# Nanobody mutations against a Planctomycetales universal stress protein

The target is a universal stress protein from a Planctomycetales bacterium.

Target sequence: MIRKIDFNTLLVPIDFSENSKAAFAQAIGLVSGDNPVVILLHVIDSALPEFAETHDLGTREQIAQRMRERAGRLLTEYTEACPEGIEVDPIICEGRPFMEILQKADDFAVDAIVMSKVGRRGKVEELLFGSTAEKVLRGSTKPVLVLPSCD

Starting nanobody, numbered sequentially along the chain: QVKLEESGGGSVQAGGSLRLSCAASGHVSDDYIMGWFRQVPGKEREGVARIWSKSGRPWYADSVRDRFTISQDNAKNTVYLQMNSLKLEDTAIYYCTLYYVYVDPDVNPGDVWGQGTQVTVSS

A model of the two together, with the target as the first chain:
Amino acid sequence: MIRKIDFNTLLVPIDFSENSKAAFAQAIGLVSGDNPVVILLHVIDSALPEFAETHDLGTREQIAQRMRERAGRLLTEYTEACPEGIEVDPIICEGRPFMEILQKADDFAVDAIVMSKVGRRGKVEELLFGSTAEKVLRGSTKPVLVLPSCD
Amino acid sequence: QVKLEESGGGSVQAGGSLRLSCAASGHVSDDYIMGWFRQVPGKEREGVARIWSKSGRPWYADSVRDRFTISQDNAKNTVYLQMNSLKLEDTAIYYCTLYYVYVDPDVNPGDVWGQGTQVTVSS
């Protein structure tokens, strides 16, 4: 049986870049139906606290805690900017970004993952996906909406 | 640290009903998503149902829609899964899960999983 896909629950991976901010704005414009939800997923790449620890910048846990604090503050800015009538659910986790994105998309049974292209303007930058986006596209069992960056 | 306590599993004949409960205790915020996954040995885990504490919005897998109902008691940080019209294919280990929607910076983020409870449906 073929189903019509409604964009009632959308997952937006957020790395706080301009591209991820644009993806969030586009997801807000796409989500529909009864009680629409946008899930904002920030994944703390577990490799970063490990790298910083090996360079004497603090313990792995201290560094991860500071990253969680920063992520929480930034995610609050996104949720406070959301239009009324759309629920925005911020989630922070730690691991390999593409793995966590795929797992959370399945766990929450999202209707789609919304991402923007990596890069800025020009054809070369439009042809380049970030490592995470490429892996998400290859591994996803959910629709993936890869939207152009807005100016 | 958050702890999940599951109850209500067991054996039942096809067509019967069971009610699972999962209570969250410890460092629990008011804003979380709780629900169940199930796993048949040798197969991948399957999401069954979940509910967002803030909105009360439920979600169900297609395989259980119209047969299972998830509900919550926010005062007790507890969710319930009413499983009606049980089928042989519902036999699995059911794991309660919790995801924080907002995470305290002093807490390592991640999924919290219960120990699992066996549900067995016989003909």
């Amino acid at each position: 049986m073929i189903r019509k896909i409604d964009f009632n629950t959308l997952l937006v991976p957020i790395d706080f870049s301009e591209n991820s901010k644009a993806a969030f704005a586009q997801a807000i414009g796409l989500v529909s139906g009864d009680n629409p939800v946008v899930i904002l997923l920030h994944v703390i790449d577990s490799a970063l606290p490990e790298f910083a620890e090996t360079h004497d910048l603090g313990t792995r846990e201290q560094i991860a805690q500071r990253m969680r604090e920063r992520a929480g503050r930034l995610l609050t800015e996104y949720t406070e900017a959301c239009p009324e009538g759309i629920e925005v659910d911020p989630i922070i986790c730690e691991g390999r970004p593409f793995m966590e994105i795929l797992q959370k998309a399945d766990d929450f049974a999202v209707d789609a993952i919304v991402m923007s292209k990596v890069g800025r303007r020009g054809k070369v930058e439009e042809l380049l996906f970030g490592s995470t986006a490429e892996k998400v596209l290859r591994g996803s069992t959910k629709p993936v909406l890869v939207l152009p960056s807005c100016d | 640290q958050v702890k999940l306590e599951e109850s209500g599993g067991g054996s039942v004949q096809a067509g019967g009903s069971l009610r699972l409960s999962c209570a969250a205790s410890g460092h629990v915020s008011d804003d979380y998503i709780m629900g169940w996954f199930r796993q048949v040995p040798g197969k991948e885990r399957e999401g069954v149902a979940r509910i967002w504490s803030k909105s009360g919005r439920p979600w169900y897998a297609d395989s259980v829609r119209d047969r299972f109902t998830i509900s919550q008691d926010n005062a007790k940080n507890t969710v319930y899964l009413q499983m009606n019209s049980l089928k042989l294919e519902d036999t699995a280990i059911y794991y309660c899960t919790l995801y924080y929607v907002y995470v305290d910076p002093d807490v390592n983020p991640g999924d919290v999983w219960g120990q699992g409870t066996q549900v067995t449906v016989s003909s």

All structures and outcomes here are computed predictions, and none has been confirmed by experiment.

## Design 1: I33F

I33F puts an aromatic ring in place of a CDR1 isoleucine that rests against target F108. Relative to the starting nanobody, the mutation is predicted to disfavor complex formation, and it is dropped. No reliable pose emerges, so the new contacts are unknown. The ring may be too bulky for the space beside F108.

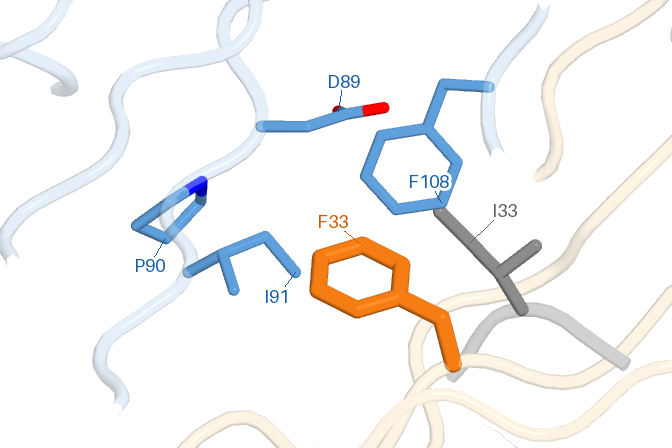
I33F near target D89, P90, I91 and F108, with the old side chain gray, the new one orange and target residues blue. The close-ups each come from a single predicted structure, whose polar contacts are dashed; the text counts only contacts that most of the models share.

## Design 2: P105E

P105E places an acid in CDR3, where the proline lies against E69 on a target helix. This reads as a loss for predicted binding, and the starting nanobody remains the current lead. The complex cannot be placed with confidence, but a longer, negative side chain plausibly crowds and repels E69.

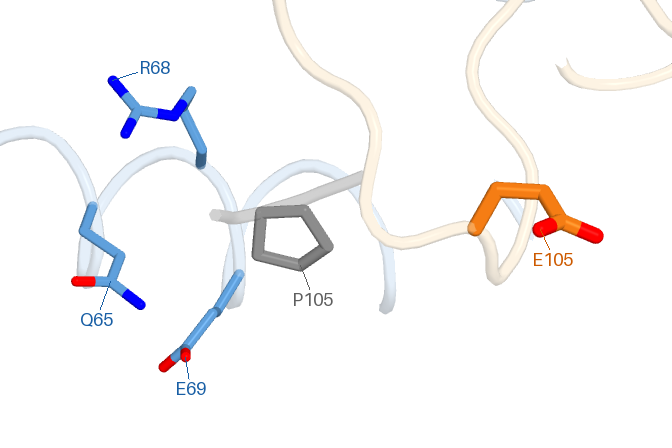
P105E laid onto the earlier pose, beside target Q65, R68 and E69.

## Design 3: Y99M

Y99M replaces a CDR3 tyrosine that contacts target K104, D107 and F108 and hydrogen-bonds to D107. The mutation yields a looser predicted binder than the current lead and is not kept. The resulting pose is uncertain. Methionine has neither the ring nor the hydroxyl, so it probably serves this partly polar, partly aromatic patch less well.

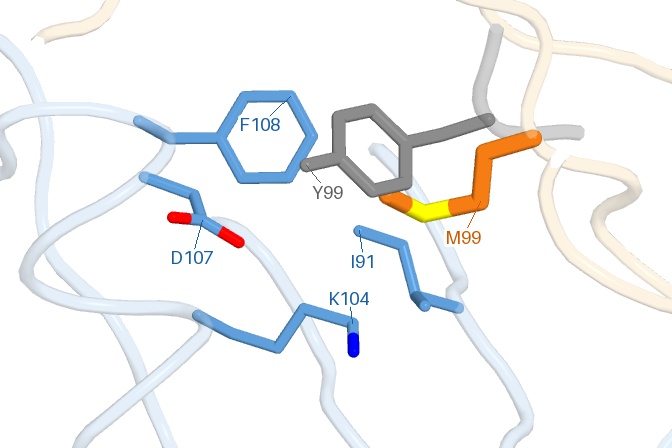
Y99M with target I91, K104, D107 and F108.

## Design 4: G110N

G110N adds an amide side chain at a CDR3 position with no consistent target contact. Predicted binding improves greatly, and this design becomes the current lead.

N110 hydrogen-bonds to the backbone of target E94, and the pose shifts. Binder R50 gains a salt bridge to target D89, binder Y99 reaches target I91, and binder Y100 forms a backbone-to-backbone hydrogen bond with target I92. The amide probably helps anchor CDR3 along this target strand, letting the other contacts form.

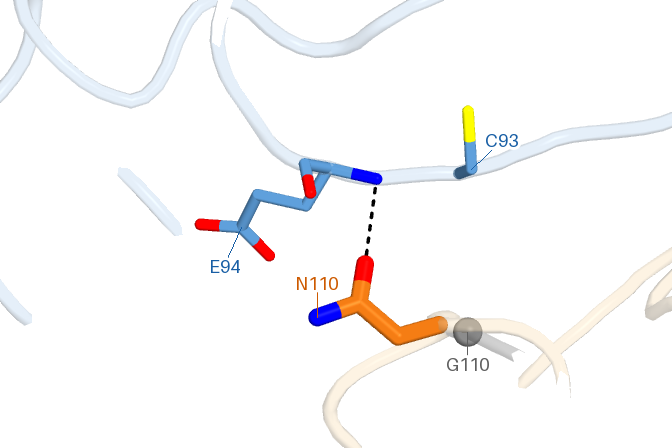
G110N with target C93 and E94.

## Design 5: Y99I and P105N

Y99I removes the tyrosine that touches target I91, K104 and F108 and hydrogen-bonds to D107. P105N replaces the proline that meets target Q65 and E69 and bonds through its backbone to R68. What the pair does is sharply reduce predicted binding, so the current lead stands. No dependable pose is available, and this design alone cannot divide the loss between the two mutations.

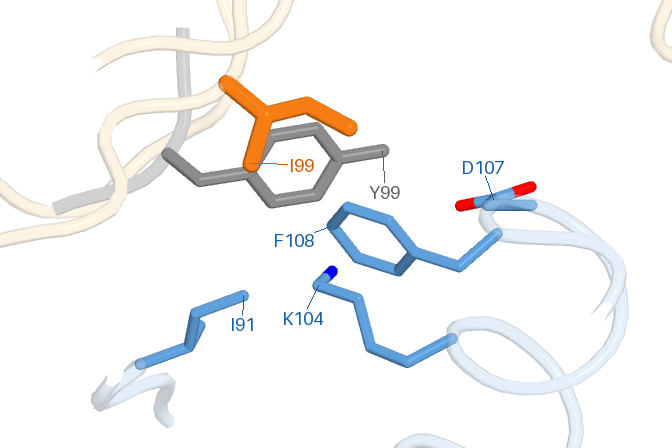
Y99I with target I91, K104, D107 and F108.

## Design 6: P105G

P105G strips away the proline ring that lies against target Q65 and E69, next to the backbone bond with R68. Relative to the current lead, the mutation seems to leave predicted complex formation unaffected, and it is not carried forward. G105 loses the packing but keeps the hydrogen bond to R68, suggesting that the backbone matters more here than the ring.

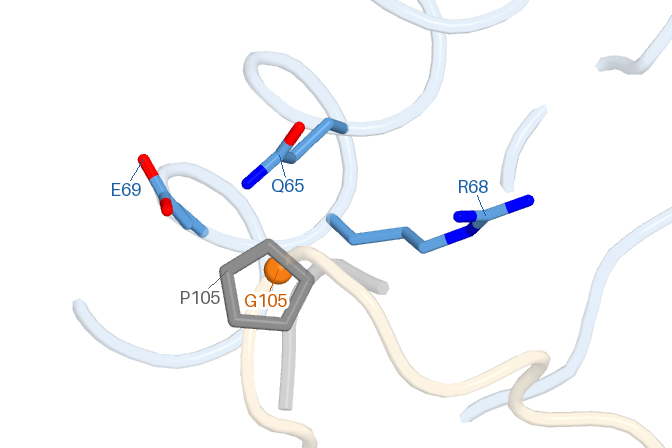
P105G with target Q65, R68 and E69.

## Design 7: Y99L and Y102A

Two CDR3 tyrosines change: Y99, which contacts target I91, K104, D107 and F108, and Y102, which lies over target G72. The pair amounts to a large loss for predicted binding and is dropped.

L99 retains only F108, while A102 just grazes target P90. Some packing appears elsewhere, but the salt bridge to target D89 and the backbone bond to target I92 disappear. Losing two broad rings probably unsettles the loop, though their separate contributions are unknown.

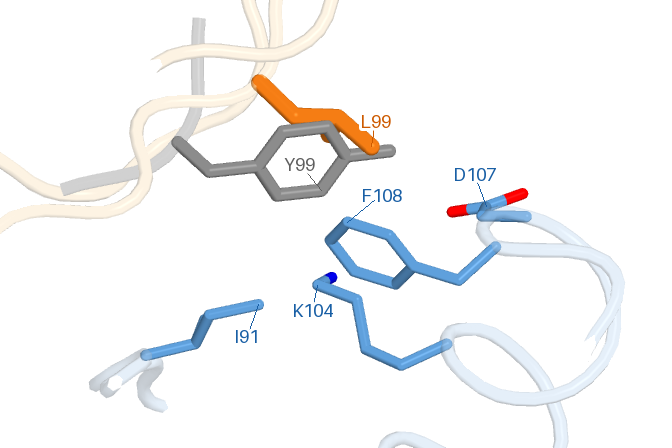
Y99L with target I91, K104, D107 and F108.

## Design 8: R50Y and D111S

R50Y changes a CDR2 arginine that pairs with target D89 and leans on F108. D111S changes a CDR3 aspartate that pairs with target K104, close to the acidic E100 and D107. Together they yield a much looser predicted binder, and neither is kept.

In the shifted pose, Y50 still meets F108 and S111 makes no lasting contact. Losing both salt bridges probably outweighs any relief from repulsion between acids.

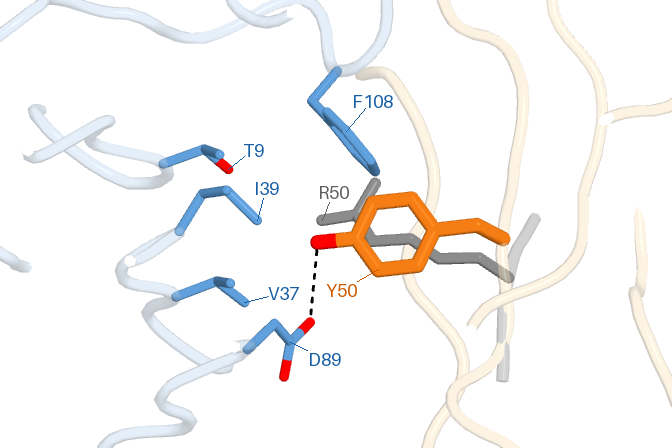
R50Y with target T9, V37, I39, D89 and F108.

## Design 9: P105H

P105H brings an imidazole ring to the CDR3 position that contacts target Q65, R68 and E69. Predicted binding deteriorates, so the current lead is unchanged.

H105 only brushes E69, and the backbone bond to R68 is gone. The binder moves, with its R50 trading the salt bridge to target D89 for a bond to the backbone of target F108. Since glycine is tolerated here, histidine's bulk is a likelier cause than the absence of proline.

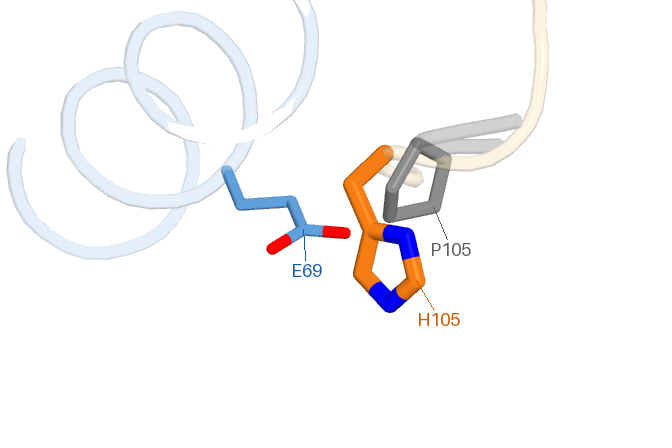
P105H beside target E69, with the old binder laid onto the new pose.

## Design 10: D111E

D111E lengthens the CDR3 acid that forms a salt bridge with target K104 near E100 and D107. Its effect is to reduce predicted binding greatly, and it is discarded. The pose is too uncertain to assign contacts. Because the charge is unchanged, reach seems to matter: the extra methylene may carry the carboxylate away from K104 or toward the target's acids.

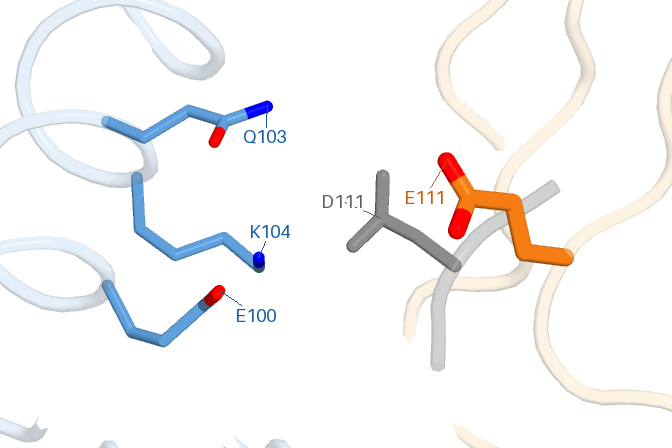
D111E with target E100, Q103 and K104.

## Design 11: Y99I

Y99I, now alone, replaces the tyrosine that contacts target I91, K104, D107 and F108. Relative to the current lead, it is predicted to strongly disfavor complex formation and is not kept.

I99 still touches the hydrophobic I91 and F108 but loses K104 and the hydrogen bond to D107. Farther along the loop, P109 parts from target C93 and E94, and N110 loses its bond to E94. Y99I therefore causes a large loss without P105N. Hydrophobic character alone appears insufficient here, consistent with the methionine and leucine designs.

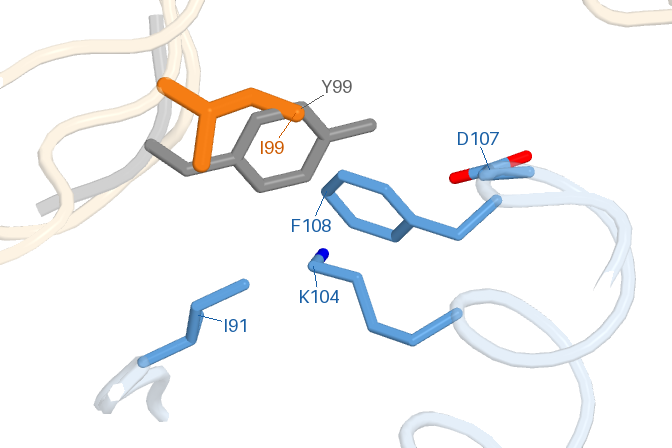
Y99I with target I91, K104, D107 and F108.

## Design 12: Y100H and V101I

These mutations alter neighbors in CDR3. Y100 shares a backbone hydrogen bond with target I92, and V101 sits against target P90. The pair comes out as a gain for predicted binding and joins G110N in the current lead.

I101 covers both D89 and P90 of the target, while H100 gives up the backbone bond and only skims P90 and I91. As the pose shifts, binder R50 leaves D89 for the backbone of target D107, and binder W52 hydrogen-bonds to D89. The larger isoleucine may fit the strand better, but neither mutation can be credited alone.

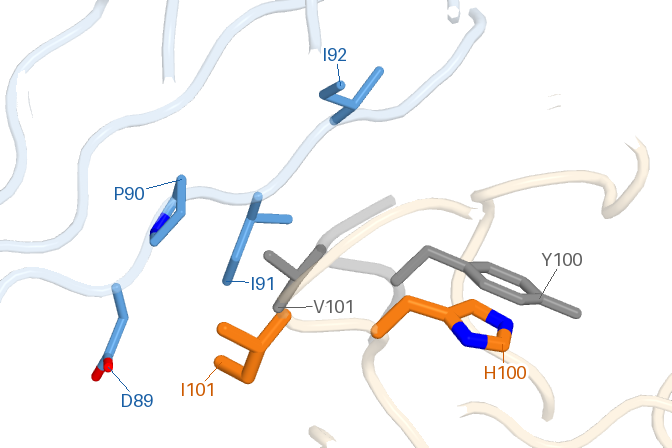
Y100H and V101I with target D89, P90, I91 and I92.

## Design 13: V107W and N110W

Tryptophan replaces two CDR3 residues: V107, in marginal contact with target R68, and N110, which touches target C93 and bonds to the E94 backbone. Applied to the current lead, the mutations yield a far looser predicted binder and are dropped.

W107 finds no stable partner. W110 lies on target I92 and C93 without the E94 bond. Binder Y102 gains contacts, but the loop loses hydrogen bonds to target Q65 and R68. Added bulk seems a poor substitute for these polar links.

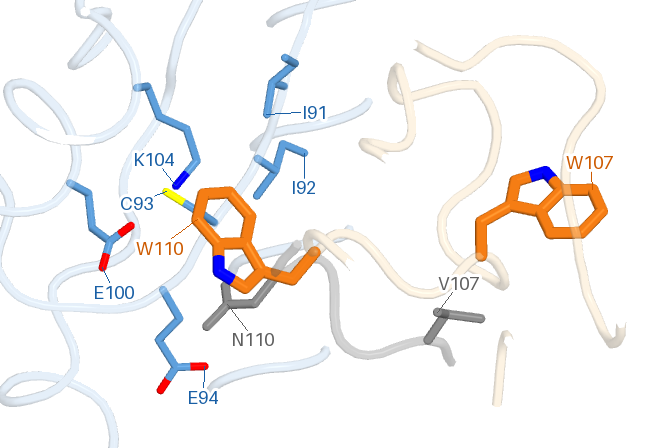
V107W and N110W with target I91, I92, C93, E94, E100 and K104.

## Design 14: I101V and P109A

I101V shortens the CDR3 side chain covering target D89 and P90. P109A replaces a proline nestled among target R68, I92, C93 and E94. Predicted binding deteriorates markedly, and the current lead stays.

V101 reaches only P90, and A109 only I92 and C93. Binder W52 also loses its bond to D89. Thinner packing along the strand, perhaps with a more flexible loop, is a likely cause, though the mutations are not tested separately.

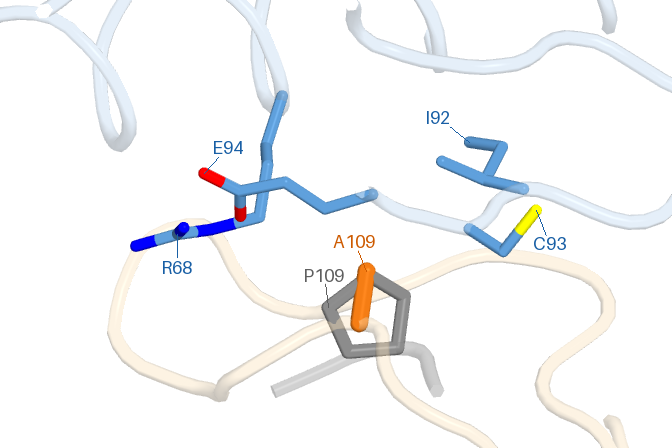
P109A with target R68, I92, C93 and E94.

## Design 15: V103P and N110G

V103P changes a CDR3 valine touching target R68 and I92, and N110G removes the side chain that meets target C93 and E94. What they do together is greatly reduce predicted binding, so neither is retained.

P103 keeps only I92, G110 has no persistent contact, and binder P109 slips off E94. This agrees with the value of N110 in design 4, although the new proline may also strain the loop.

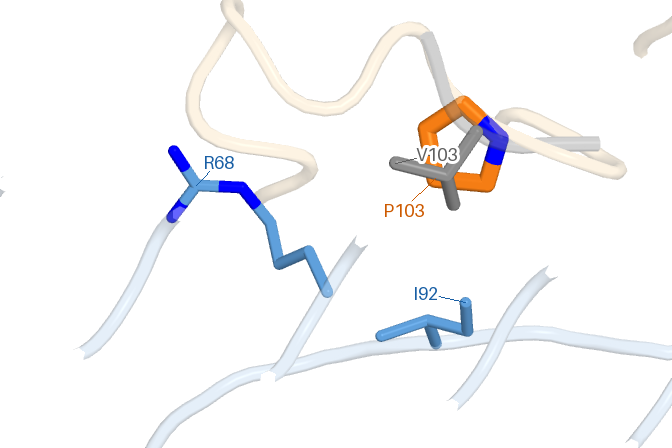
V103P with target R68 and I92.

## Design 16: W52R

W52R puts a positive charge in CDR2, where the tryptophan hydrogen-bonds to target D89. Relative to the current lead, it is predicted to favor complex formation, and it is carried forward.

R52 forms salt bridges with target E87 and D89 and a hydrogen bond to the V88 backbone. Binder S55 also bonds to E87, while binder R50 switches from the backbone of target D107 to that of F108. Arginine probably suits this site because its guanidinium can engage both acids on one face of the strand.

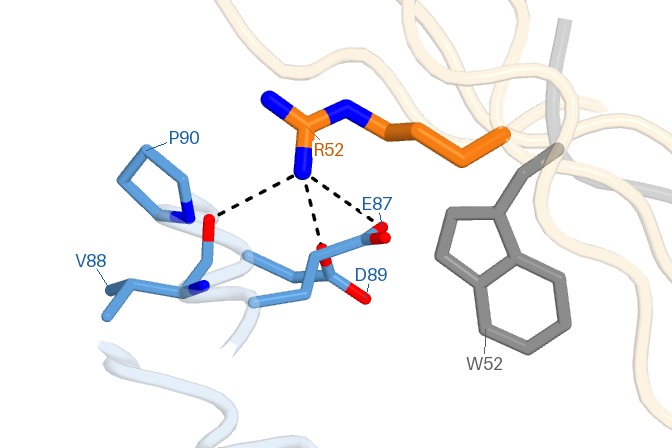
W52R with target E87, V88, D89 and P90.

## Design 17: I33V

I33V trims a carbon from the CDR1 isoleucine, which now contacts target D89 and F108. This counts as a loss for predicted binding, and the mutation is dropped. V33 makes only glancing contact with target I91 and F108, although binder R52 gains packing against D89. With phenylalanine also unfavorable in design 1, the site appears to prefer isoleucine's intermediate size.

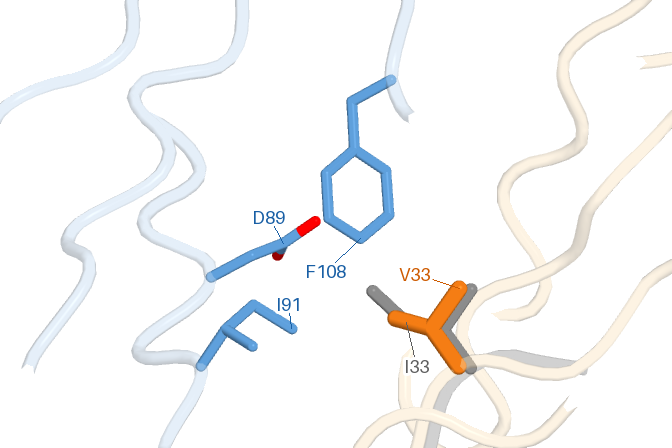
I33V with target D89, I91 and F108.

## Final design: W52R, Y100H, V101I and G110N

Design 16 is the best overall, with a confidently modelled interface and far better predicted binding than the starting nanobody.

Final sequence: QVKLEESGGGSVQAGGSLRLSCAASGHVSDDYIMGWFRQVPGKEREGVARIRSKSGRPWYADSVRDRFTISQDNAKNTVYLQMNSLKLEDTAIYYCTLYHIYVDPDVNPNDVWGQGTQVTVSS

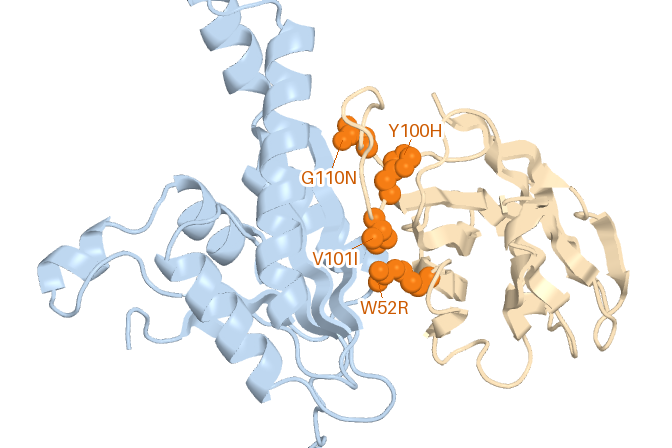
The final complex, with the target pale blue, the binder pale orange and the side chains that differ from the start as orange spheres.

## What this target wants from a binder

The predictions favor a binder that follows the target strand from E87 to E94 and holds the neighboring helices. Along the strand, they favor arginine at binder position 52 for the acidic pair and asparagine at 110 for the E94 backbone. Binder I101 and P109 supply packing in between, although the evidence for them, as for H100, comes from paired mutations.

Around target K104, D107 and F108, the preferred binder residues are tyrosine at 99 for both packing and hydrogen bonding, the short aspartate at 111 for the salt bridge, and isoleucine at 33. Binder R50 and framework residues F37 and R45 also contact this patch. Facing target R68, either proline or glycine at 105 preserves the backbone hydrogen bond.

The predictions disfavor aliphatic replacements at 99, glutamate at 111, glutamate or histidine at 105, and phenylalanine or valine at 33. They also argue against removing the charges at 50 and 111 together, or placing tryptophans at both 107 and 110.